An arginine on an exposed strand gave this site its character, offering a positive charge beside aromatic side chains and a stretch of open backbone. The target was the gliding motility lipoprotein GldH from Pedobacter, and the binder was an antibody Fv. All structures and binding effects here were computed, not measured, and may be mistaken.

Target sequence: MEHQANRQANRILAILLVIMLGSCNDNNLADVNMSIPDNSWLYAKSVKTTVEIEDANANYSLSFKIRNTADYRYSNIFVIMRLKGDSLTKSTRYQFQLAKADGQWLGKGSGDLYSNSFPLLKKLRFPKIGKYEIEIEQNMRENPLLGISDIGLTLTKND

Starting binder: VH: EVQLVESGGVVVQPGGSLRLSCAASGFTFSDYDMSWVRQAPGKGLEWVSLITSSGSNTYYADSVKGRFTISRDNSKNSLYLQMSSLRAEDTALYYCASVGYGKRPGGIYNMDVWGKGTTVTVSS VL: DIQMTQSPSSLSASVGDRVTITCQASQVIYNLLNWYQQKPGKAPKLLIYDATNLQTGVPSRFSGSGSGTDFTFTISSLQPEDIATYYCQQLPATPYTFGPGTKVDIK

Co-folded model of the target and the binder:
Amino acid sequence: MEHQANRQANRILAILLVIMLGSCNDNNLADVNMSIPDNSWLYAKSVKTTVEIEDANANYSLSFKIRNTADYRYSNIFVIMRLKGDSLTKSTRYQFQLAKADGQWLGKGSGDLYSNSFPLLKKLRFPKIGKYEIEIEQNMRENPLLGISDIGLTLTKND
Amino acid sequence: EVQLVESGGVVVQPGGSLRLSCAASGFTFSDYDMSWVRQAPGKGLEWVSLITSSGSNTYYADSVKGRFTISRDNSKNSLYLQMSSLRAEDTALYYCASVGYGKRPGGIYNMDVWGKGTTVTVSS
Amino acid sequence: DIQMTQSPSSLSASVGDRVTITCQASQVIYNLLNWYQQKPGKAPKLLIYDATNLQTGVPSRFSGSGSGTDFTFTISSLQPEDIATYYCQQLPATPYTFGPGTKVDIK
């Protein structure tokens, strides 16, 4: 009797695993999250990933994710986004608000952490199929930059 | 006294090259990002280029990318713009300016300093 | 790249009038927008930073408001020395584009 139940449980588990693997969204080419040791973000500890572009006619959306603590000393943050491939080199310096002038945090609060997701590029096209590296580095005049607990990036195919 | 002084603007032929300089004094130059902004006669302000305080990163307007190179020498408190393949539409008054960033709470880490500009004329 | 527009392109007003200039960005720039005054023959001067904050030494008749994509610059009581062209500039992303400018004259 338990022999049949174990076979059915194994089949259900196998189906669930296939469903979970099959539910990996092919439109999400990257969803990178990186914890920052001691909430101290060094220039050298950029978030970096390599993505494979299989559709050069599609548009993509790139976003930067960041989580700050209440100890973060600034209302804003500068970052450098670098995008590099065989036929593409792009570098853009971004600035984002993390707090209002009165000190109120703009991010979604949970405990002592405030989360933001910032769009960087909404209609990004790649000139060719292939591999591309995406990097986001802090560009404040402080190194390490205190009060940053997590950084990340997402790349999603729009079409 | 905080000061930015541009130099090197002259009349130059199309296709020619020219190097602009900006001398900084009265502040810690190596703490500031620096920018070139130009203004064609009778026209508005056009952002041209930026270099970060260390000199490690540079950015350009599309209209000048590949033809202009921004650089700095922090030991000489100097900002430069190397211009090549000059066109008539590059004719302008060129300003150097500091670029600030915000520090909250308690202050602006920003210094609003512009030079008086140096005139570049691209003419046959 | 982020495109900036300004309205109106020019205006004339009397001394003491309230003057309003608008600036619009092609995408969200949060509050990261500066306003500059450029008098004829002079370098630009920063008046307002981060959309609403008055730069040190700037008269209180100047103010800024807005966030996101729509921004307003106001002179509460126009003075003769305010004859200038006024520019907005976005600061979230390179290239740090300027608006086309608004020329303010006295009637």

Binder residues carry H: or L: for the heavy or light chain, numbered sequentially along each rather than by an antibody scheme. Target residues have no prefix. At the start, H:Asp33 formed a salt bridge with that arginine, Arg93, while CDR-L3 hydrogen-bonded along the strand from Arg93 to Gln95. Each design was compared with its parent, the best design up to that point.

## Design 1: L:Tyr96

Carrying a change of L:tyrosine 96 to arginine, the binder was predicted to bind less well than the parent. The tyrosine, in CDR-L3, had only grazed Phe78 and Arg93, and the variant could not be placed reliably on the target. A positive charge so near Arg93 may have been repelled.

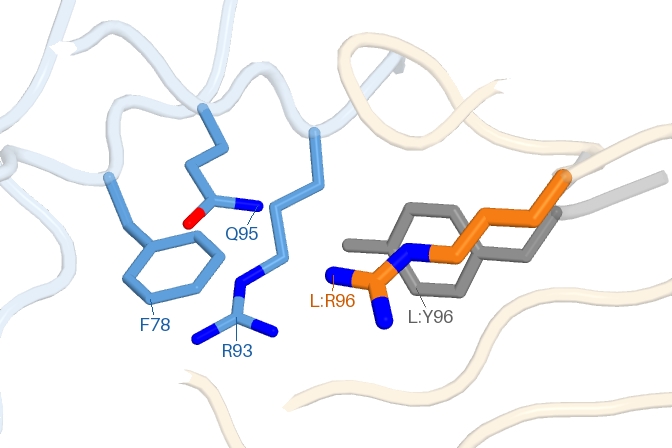
L:tyrosine 96 to arginine near Phe78, Arg93 and Gln95, with the old side chain gray, the new one orange and target residues blue. In every panel, a dashed line is a polar contact in that particular model; the text follows the consensus of the predictions, so the two can differ.

## Design 2: H:Gly102

When the binder took H:glycine 102 to alanine, its predicted affinity rose. The glycine in CDR-H3 had brushed Tyr74 and Asn76, whereas alanine packed against Tyr74. The added methyl group probably supplied nonpolar contact and may also have steadied the loop. This design became the parent.

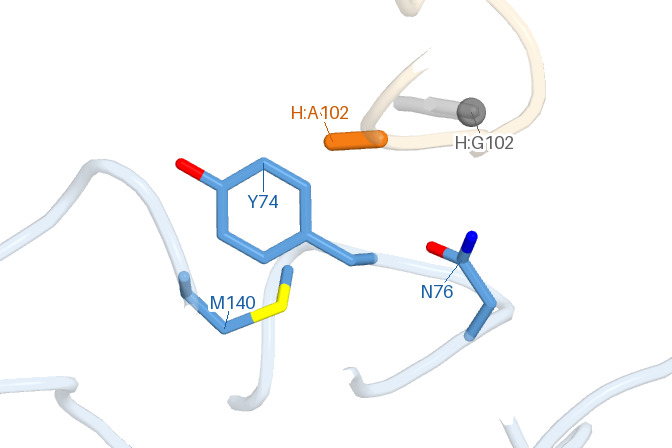
H:glycine 102 to alanine beside Tyr74, Asn76 and Met140.

## Design 3: H:Ala102, L:Leu32 and L:Ala93

Together, H:alanine 102 to glycine, L:leucine 32 to serine and L:alanine 93 to isoleucine seemed to hurt modelled binding severely. In the parent these residues lay against Tyr74, the Gln95–Gln97 stretch and Tyr94, respectively. The variant had no dependable pose. Restoring glycine undid the previous gain, but the share of each change in so large a loss was unknown.

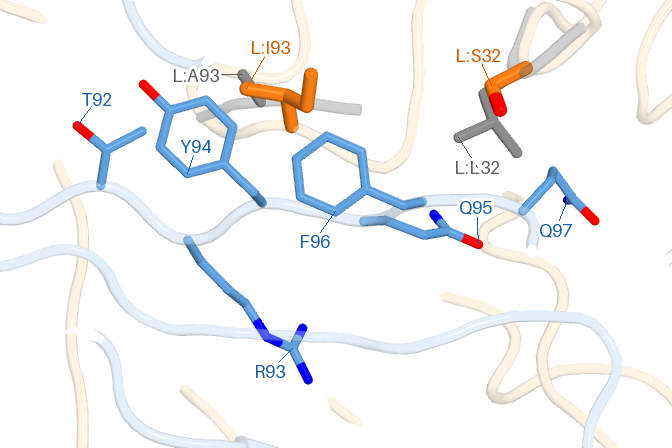
L:alanine 93 to isoleucine and L:leucine 32 to serine, laid onto the parent's pose along Thr92 to Gln97.

## Design 4: L:Pro92

Under L:proline 92 to aspartate, predicted affinity went down sharply. The backbone of this CDR-L3 proline had hydrogen-bonded to the backbone of Gln95, and with aspartate the binder's position became uncertain. A short, charged side chain with no hydrogen to donate may have been poorly suited to the carbonyl oxygens of a strand edge.

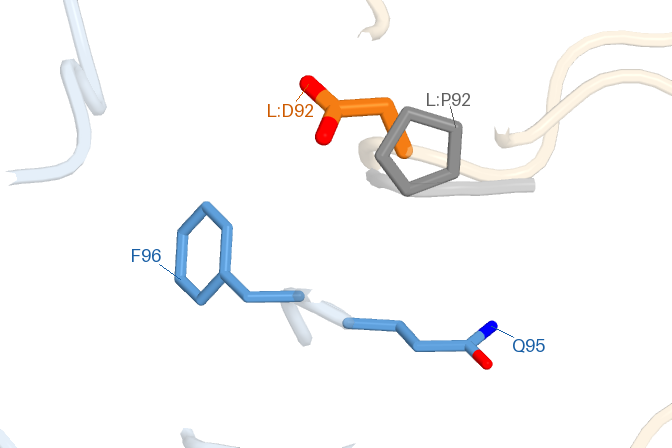
L:proline 92 to aspartate, laid onto the parent's pose near Gln95 and Phe96.

## Design 5: H:Ser53

In the model, binding after H:serine 53 to arginine moved steeply downward. The small CDR-H2 serine had just reached Arg141, and no convincing complex emerged for the variant. Crowding, or repulsion between the arginines, could have been responsible.

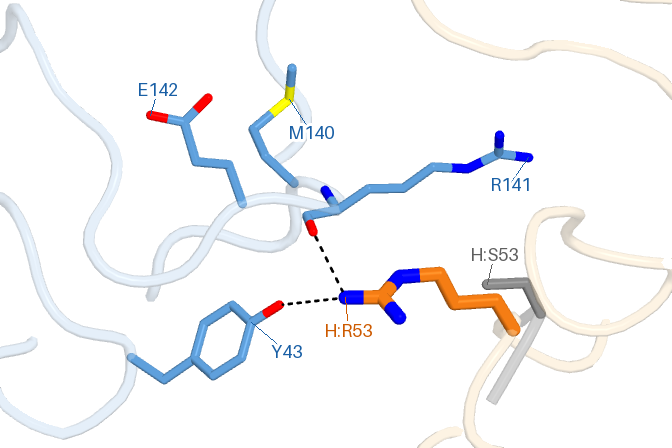
H:serine 53 to arginine near Tyr43, Met140, Arg141 and Glu142.

## Design 6: H:Tyr32

With H:tyrosine 32 changed to phenylalanine, the binder was impaired in predicted binding. The CDR-H1 tyrosine had made marginal contact with Arg141, and phenylalanine kept no consistent contact with the target. Only a hydroxyl group was removed, so it apparently mattered, though such light contact did not explain how.

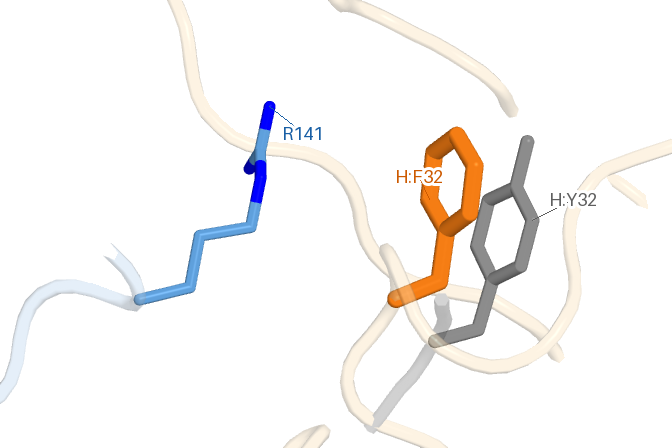
H:tyrosine 32 to phenylalanine beside Arg141.

## Design 7: H:Asp33, H:Tyr101 and H:Lys103

Given H:aspartate 33 to tyrosine, H:tyrosine 101 to methionine and H:lysine 103 to glycine, the binder's computed affinity fell greatly. Besides the salt bridge from H:Asp33 to Arg93, much was at stake in CDR-H3. H:Tyr101 had packed against Phe78, Met140 and Arg141 and hydrogen-bonded to Asn76 and the backbone from Asn139 to Arg141. H:Lys103 had hydrogen-bonded to Ser75, Asn76 and Gln95. The variant, stripped of these polar side chains at once, found no reliable pose, and no single change could be blamed.

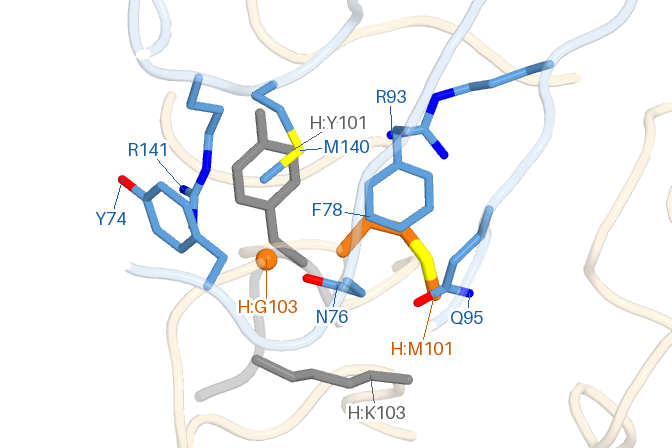
H:tyrosine 101 to methionine and H:lysine 103 to glycine among Asn76, Phe78, Gln95, Met140 and Arg141.

## Design 8: L:Pro92

Changing L:proline 92 to glutamine seemed to help predicted binding greatly. The backbone bond with Gln95 survived, and the new side chain also hydrogen-bonded to the Gln95 backbone, although H:Tyr101 lost its packing against Met140. Unlike aspartate, glutamine is neutral, has a longer reach and can donate a hydrogen bond, which plausibly explained their opposite effects. This design became the parent.

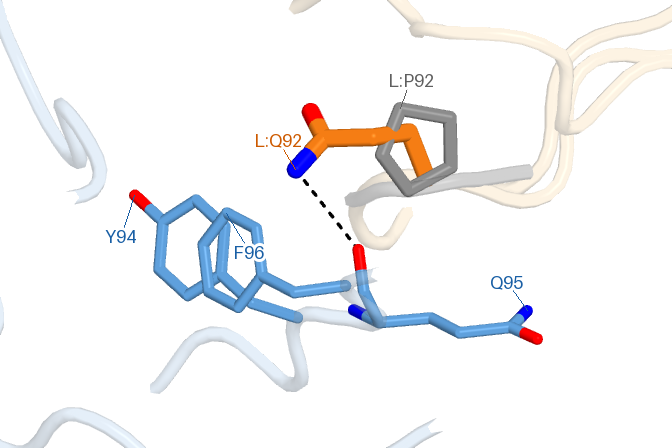
L:proline 92 to glutamine beside Tyr94, Gln95 and Phe96.

## Design 9: H:Ile108

Under H:isoleucine 108 to leucine, computed affinity held about steady. Neither side chain made lasting contact with the target from this CDR-H3 position, so exchanging such similar residues had little to alter. The parent was retained.

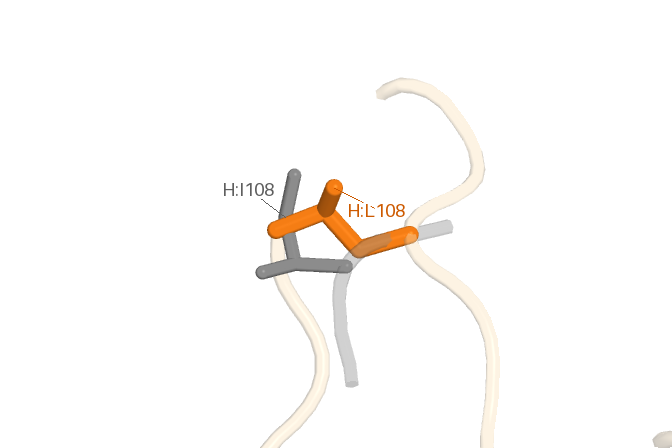
H:isoleucine 108 to leucine, with no target residue close enough to be drawn.

## Design 10: H:Asp33, H:Leu50 and H:Gly106

After H:aspartate 33 to tryptophan, H:leucine 50 to tryptophan and H:glycine 106 to valine, modelled binding moved far downward. H:Asp33 had paired with Arg93, H:Leu50 had grazed the same arginine, and H:Gly106 had made a backbone hydrogen bond with the target's Ala101. The variant could not be positioned with confidence. The lost charge, bulky rings near Arg93 and a less pliable CDR-H3 were all possible causes.

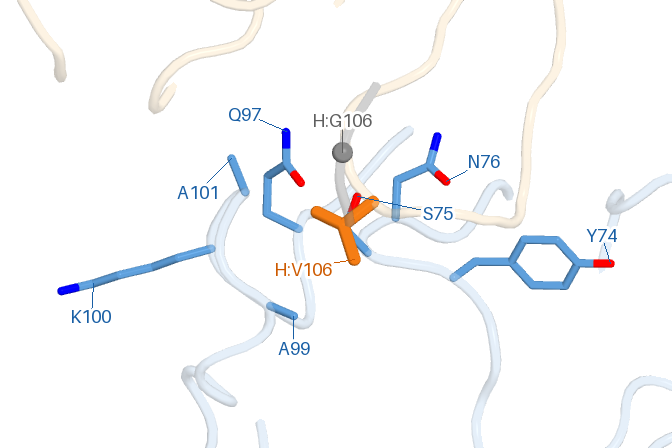
H:glycine 106 to valine, laid onto the parent's pose near Tyr74, Asn76, Gln97 and Ala101.

## Design 11: L:Leu32

Carrying L:leucine 32 to phenylalanine, the binder improved in predicted binding. In the parent, this CDR-L1 leucine lay against Gln95 and Gln97. The broader ring kept those contacts and reached Asn76 and Phe96, probably covering the surface more completely. Elsewhere, Arg141 lost its contacts with H:Asp31 and formed a salt bridge with H:Asp33 instead. This design became the parent.

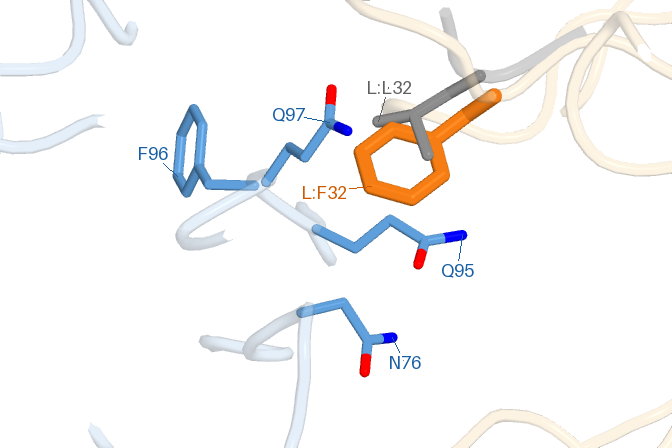
L:leucine 32 to phenylalanine against Asn76, Gln95, Phe96 and Gln97.

## Design 12: H:Asp33

When the binder took H:aspartate 33 to glutamate, its expected affinity stayed about level. Aspartate had bridged Arg93 and Arg141, while glutamate held only Arg93. However, H:Asp31 recovered its salt bridge with Arg141, and L:Tyr96 gained a hydrogen bond to Arg93. Both arginines thus kept acidic partners, which may have balanced the exchange. The change was not adopted.

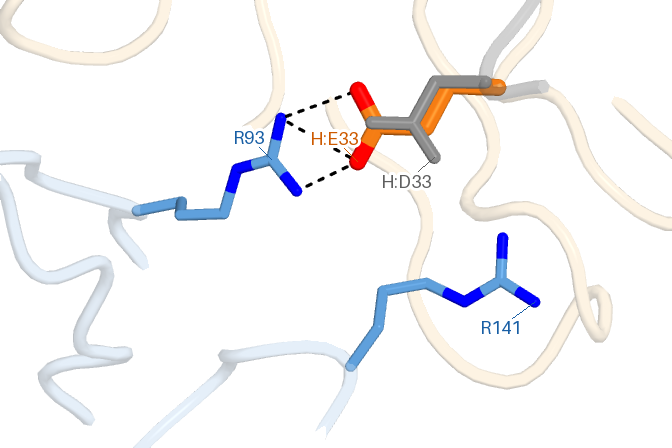
H:aspartate 33 to glutamate near Arg93 and Arg141.

## Design 13: L:Ala93

Changing L:alanine 93 to glutamate seemed to matter little for predicted binding. Both residues packed against Tyr94, and the carboxylate gained no salt bridge. The position evidently had room for a longer side chain but drew no benefit from this one, so alanine stayed.

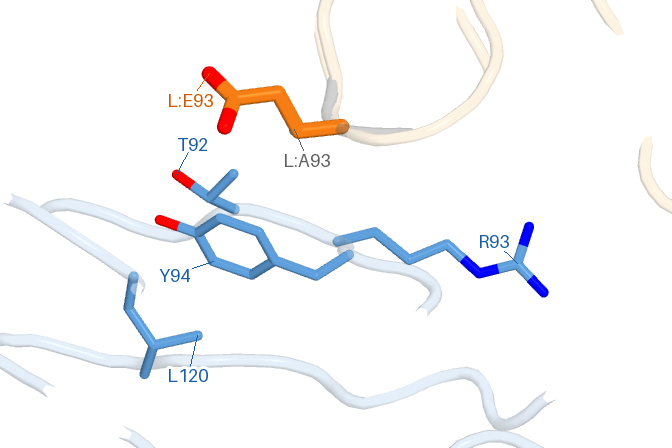
L:alanine 93 to glutamate near Thr92, Arg93, Tyr94 and Leu120.

## Design 14: L:Phe32

Under L:phenylalanine 32 to serine, modelled affinity went down. The ring's packing across Asn76 and Gln95 to Gln97 shrank to a slight touch on Gln95. The side-chain bond from L:Gln92 to Gln95 and the salt bridge from H:Asp33 to Arg141 also disappeared. Taken together, serine, leucine and phenylalanine suggested that this position rewarded a large nonpolar surface.

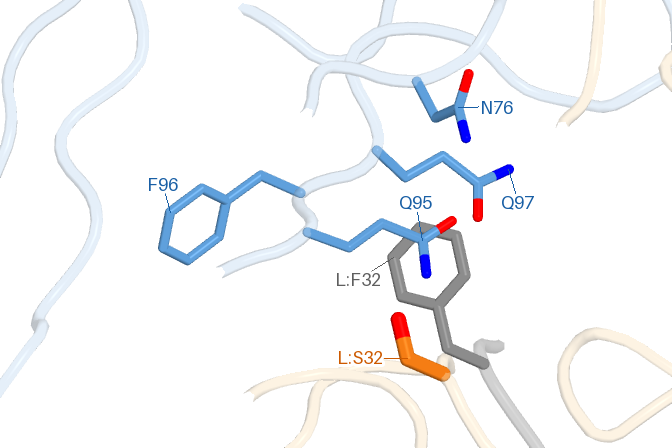
L:phenylalanine 32 to serine beside Asn76, Gln95, Phe96 and Gln97.

## Design 15: H:Asp33, H:Tyr109 and H:Asn110

According to the model, binding after H:aspartate 33 to glutamate, H:tyrosine 109 to serine and H:asparagine 110 to glycine moved upward. Glutamate again paired with Arg93 and not Arg141, and neither CDR-H3 position held the target steadily before or after. Yet the pose shifted: H:Tyr101 hydrogen-bonded to Arg141, the H:Gly106 backbone bonded to Asn76, and H:Ile108 settled against Phe78.

Because glutamate alone had made little difference, the gain probably required one or both loop changes, perhaps because smaller residues let CDR-H3 rearrange. This design became the parent, with all three changes.

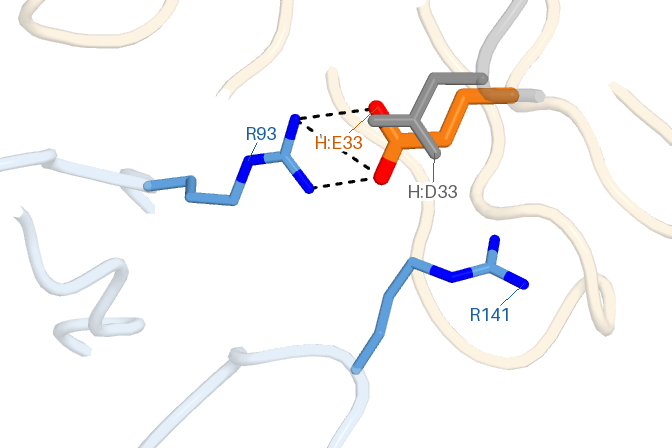
H:aspartate 33 to glutamate, shown with Arg93 and Arg141.

## Design 16: H:Tyr59

Carrying H:tyrosine 59 to phenylalanine, the binder was essentially unchanged in predicted binding. The CDR-H2 tyrosine had rested against Ser91 and Arg93, and phenylalanine rested against Ile80, Thr92 and Arg93, so either ring appeared to serve. The CDR-H3 contacts gained in the previous design vanished without evident cost, a reason not to credit them too firmly. Tyrosine was kept.

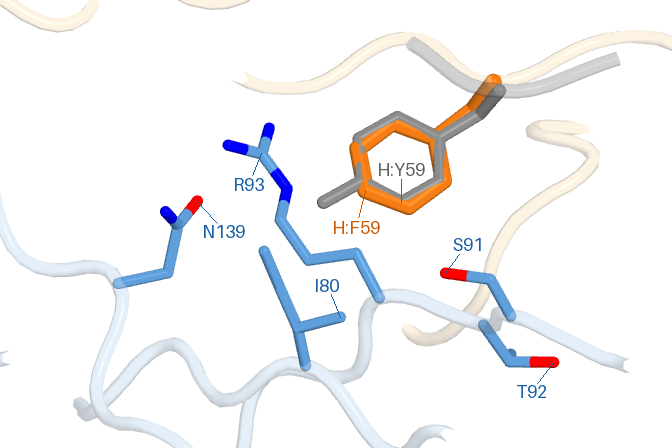
H:tyrosine 59 to phenylalanine near Ile80, Ser91, Thr92 and Arg93.

## What the target favored

Design 15 was the best overall, with a confidently modelled interface and far better predicted binding than the start. It carried H:Glu33, H:Ala102, H:Ser109, H:Gly110, L:Phe32 and L:Gln92.

Final binder: VH: EVQLVESGGVVVQPGGSLRLSCAASGFTFSDYEMSWVRQAPGKGLEWVSLITSSGSNTYYADSVKGRFTISRDNSKNSLYLQMSSLRAEDTALYYCASVGYAKRPGGISGMDVWGKGTTVTVSS VL: DIQMTQSPSSLSASVGDRVTITCQASQVIYNFLNWYQQKPGKAPKLLIYDATNLQTGVPSRFSGSGSGTDFTFTISSLQPEDIATYYCQQLQATPYTFGPGTKVDIK

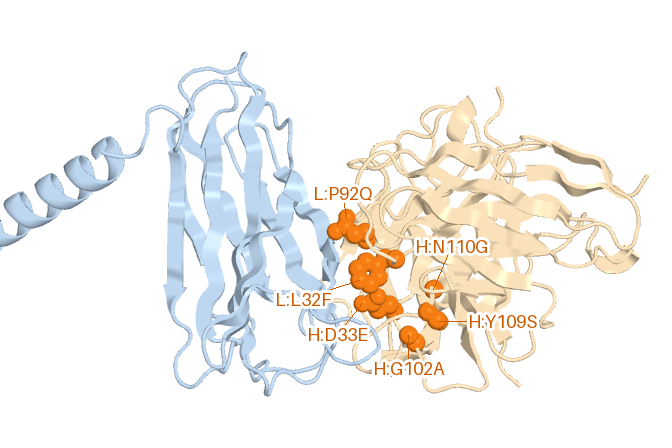
The final complex, with the target pale blue, the binder pale orange and side chains that differ from the start as orange spheres.

The predictions favored an interface built along the strand from Arg93 to Gln97. L:Leu91, L:Gln92 and L:Thr94 hydrogen-bonded to it, and position L:92 did best with a neutral side chain able to donate a bond. A large aromatic at L:32 covered the adjoining surface, next to L:Tyr30 on Phe96 and Phe118. Arg93 was served by either acid at H:33 and either ring at H:59. In CDR-H3, the predictions favored alanine over glycine at H:102 and small residues at H:109 and H:110, tested only together and with H:Glu33, while H:Tyr101 remained against Arg141.

They disfavored new arginines near Arg93 or Arg141, aspartate at L:92, serine at L:32 and loss of the H:Tyr32 hydroxyl. Bulky aromatics at H:33 were also doubtful, though they appeared only alongside other changes.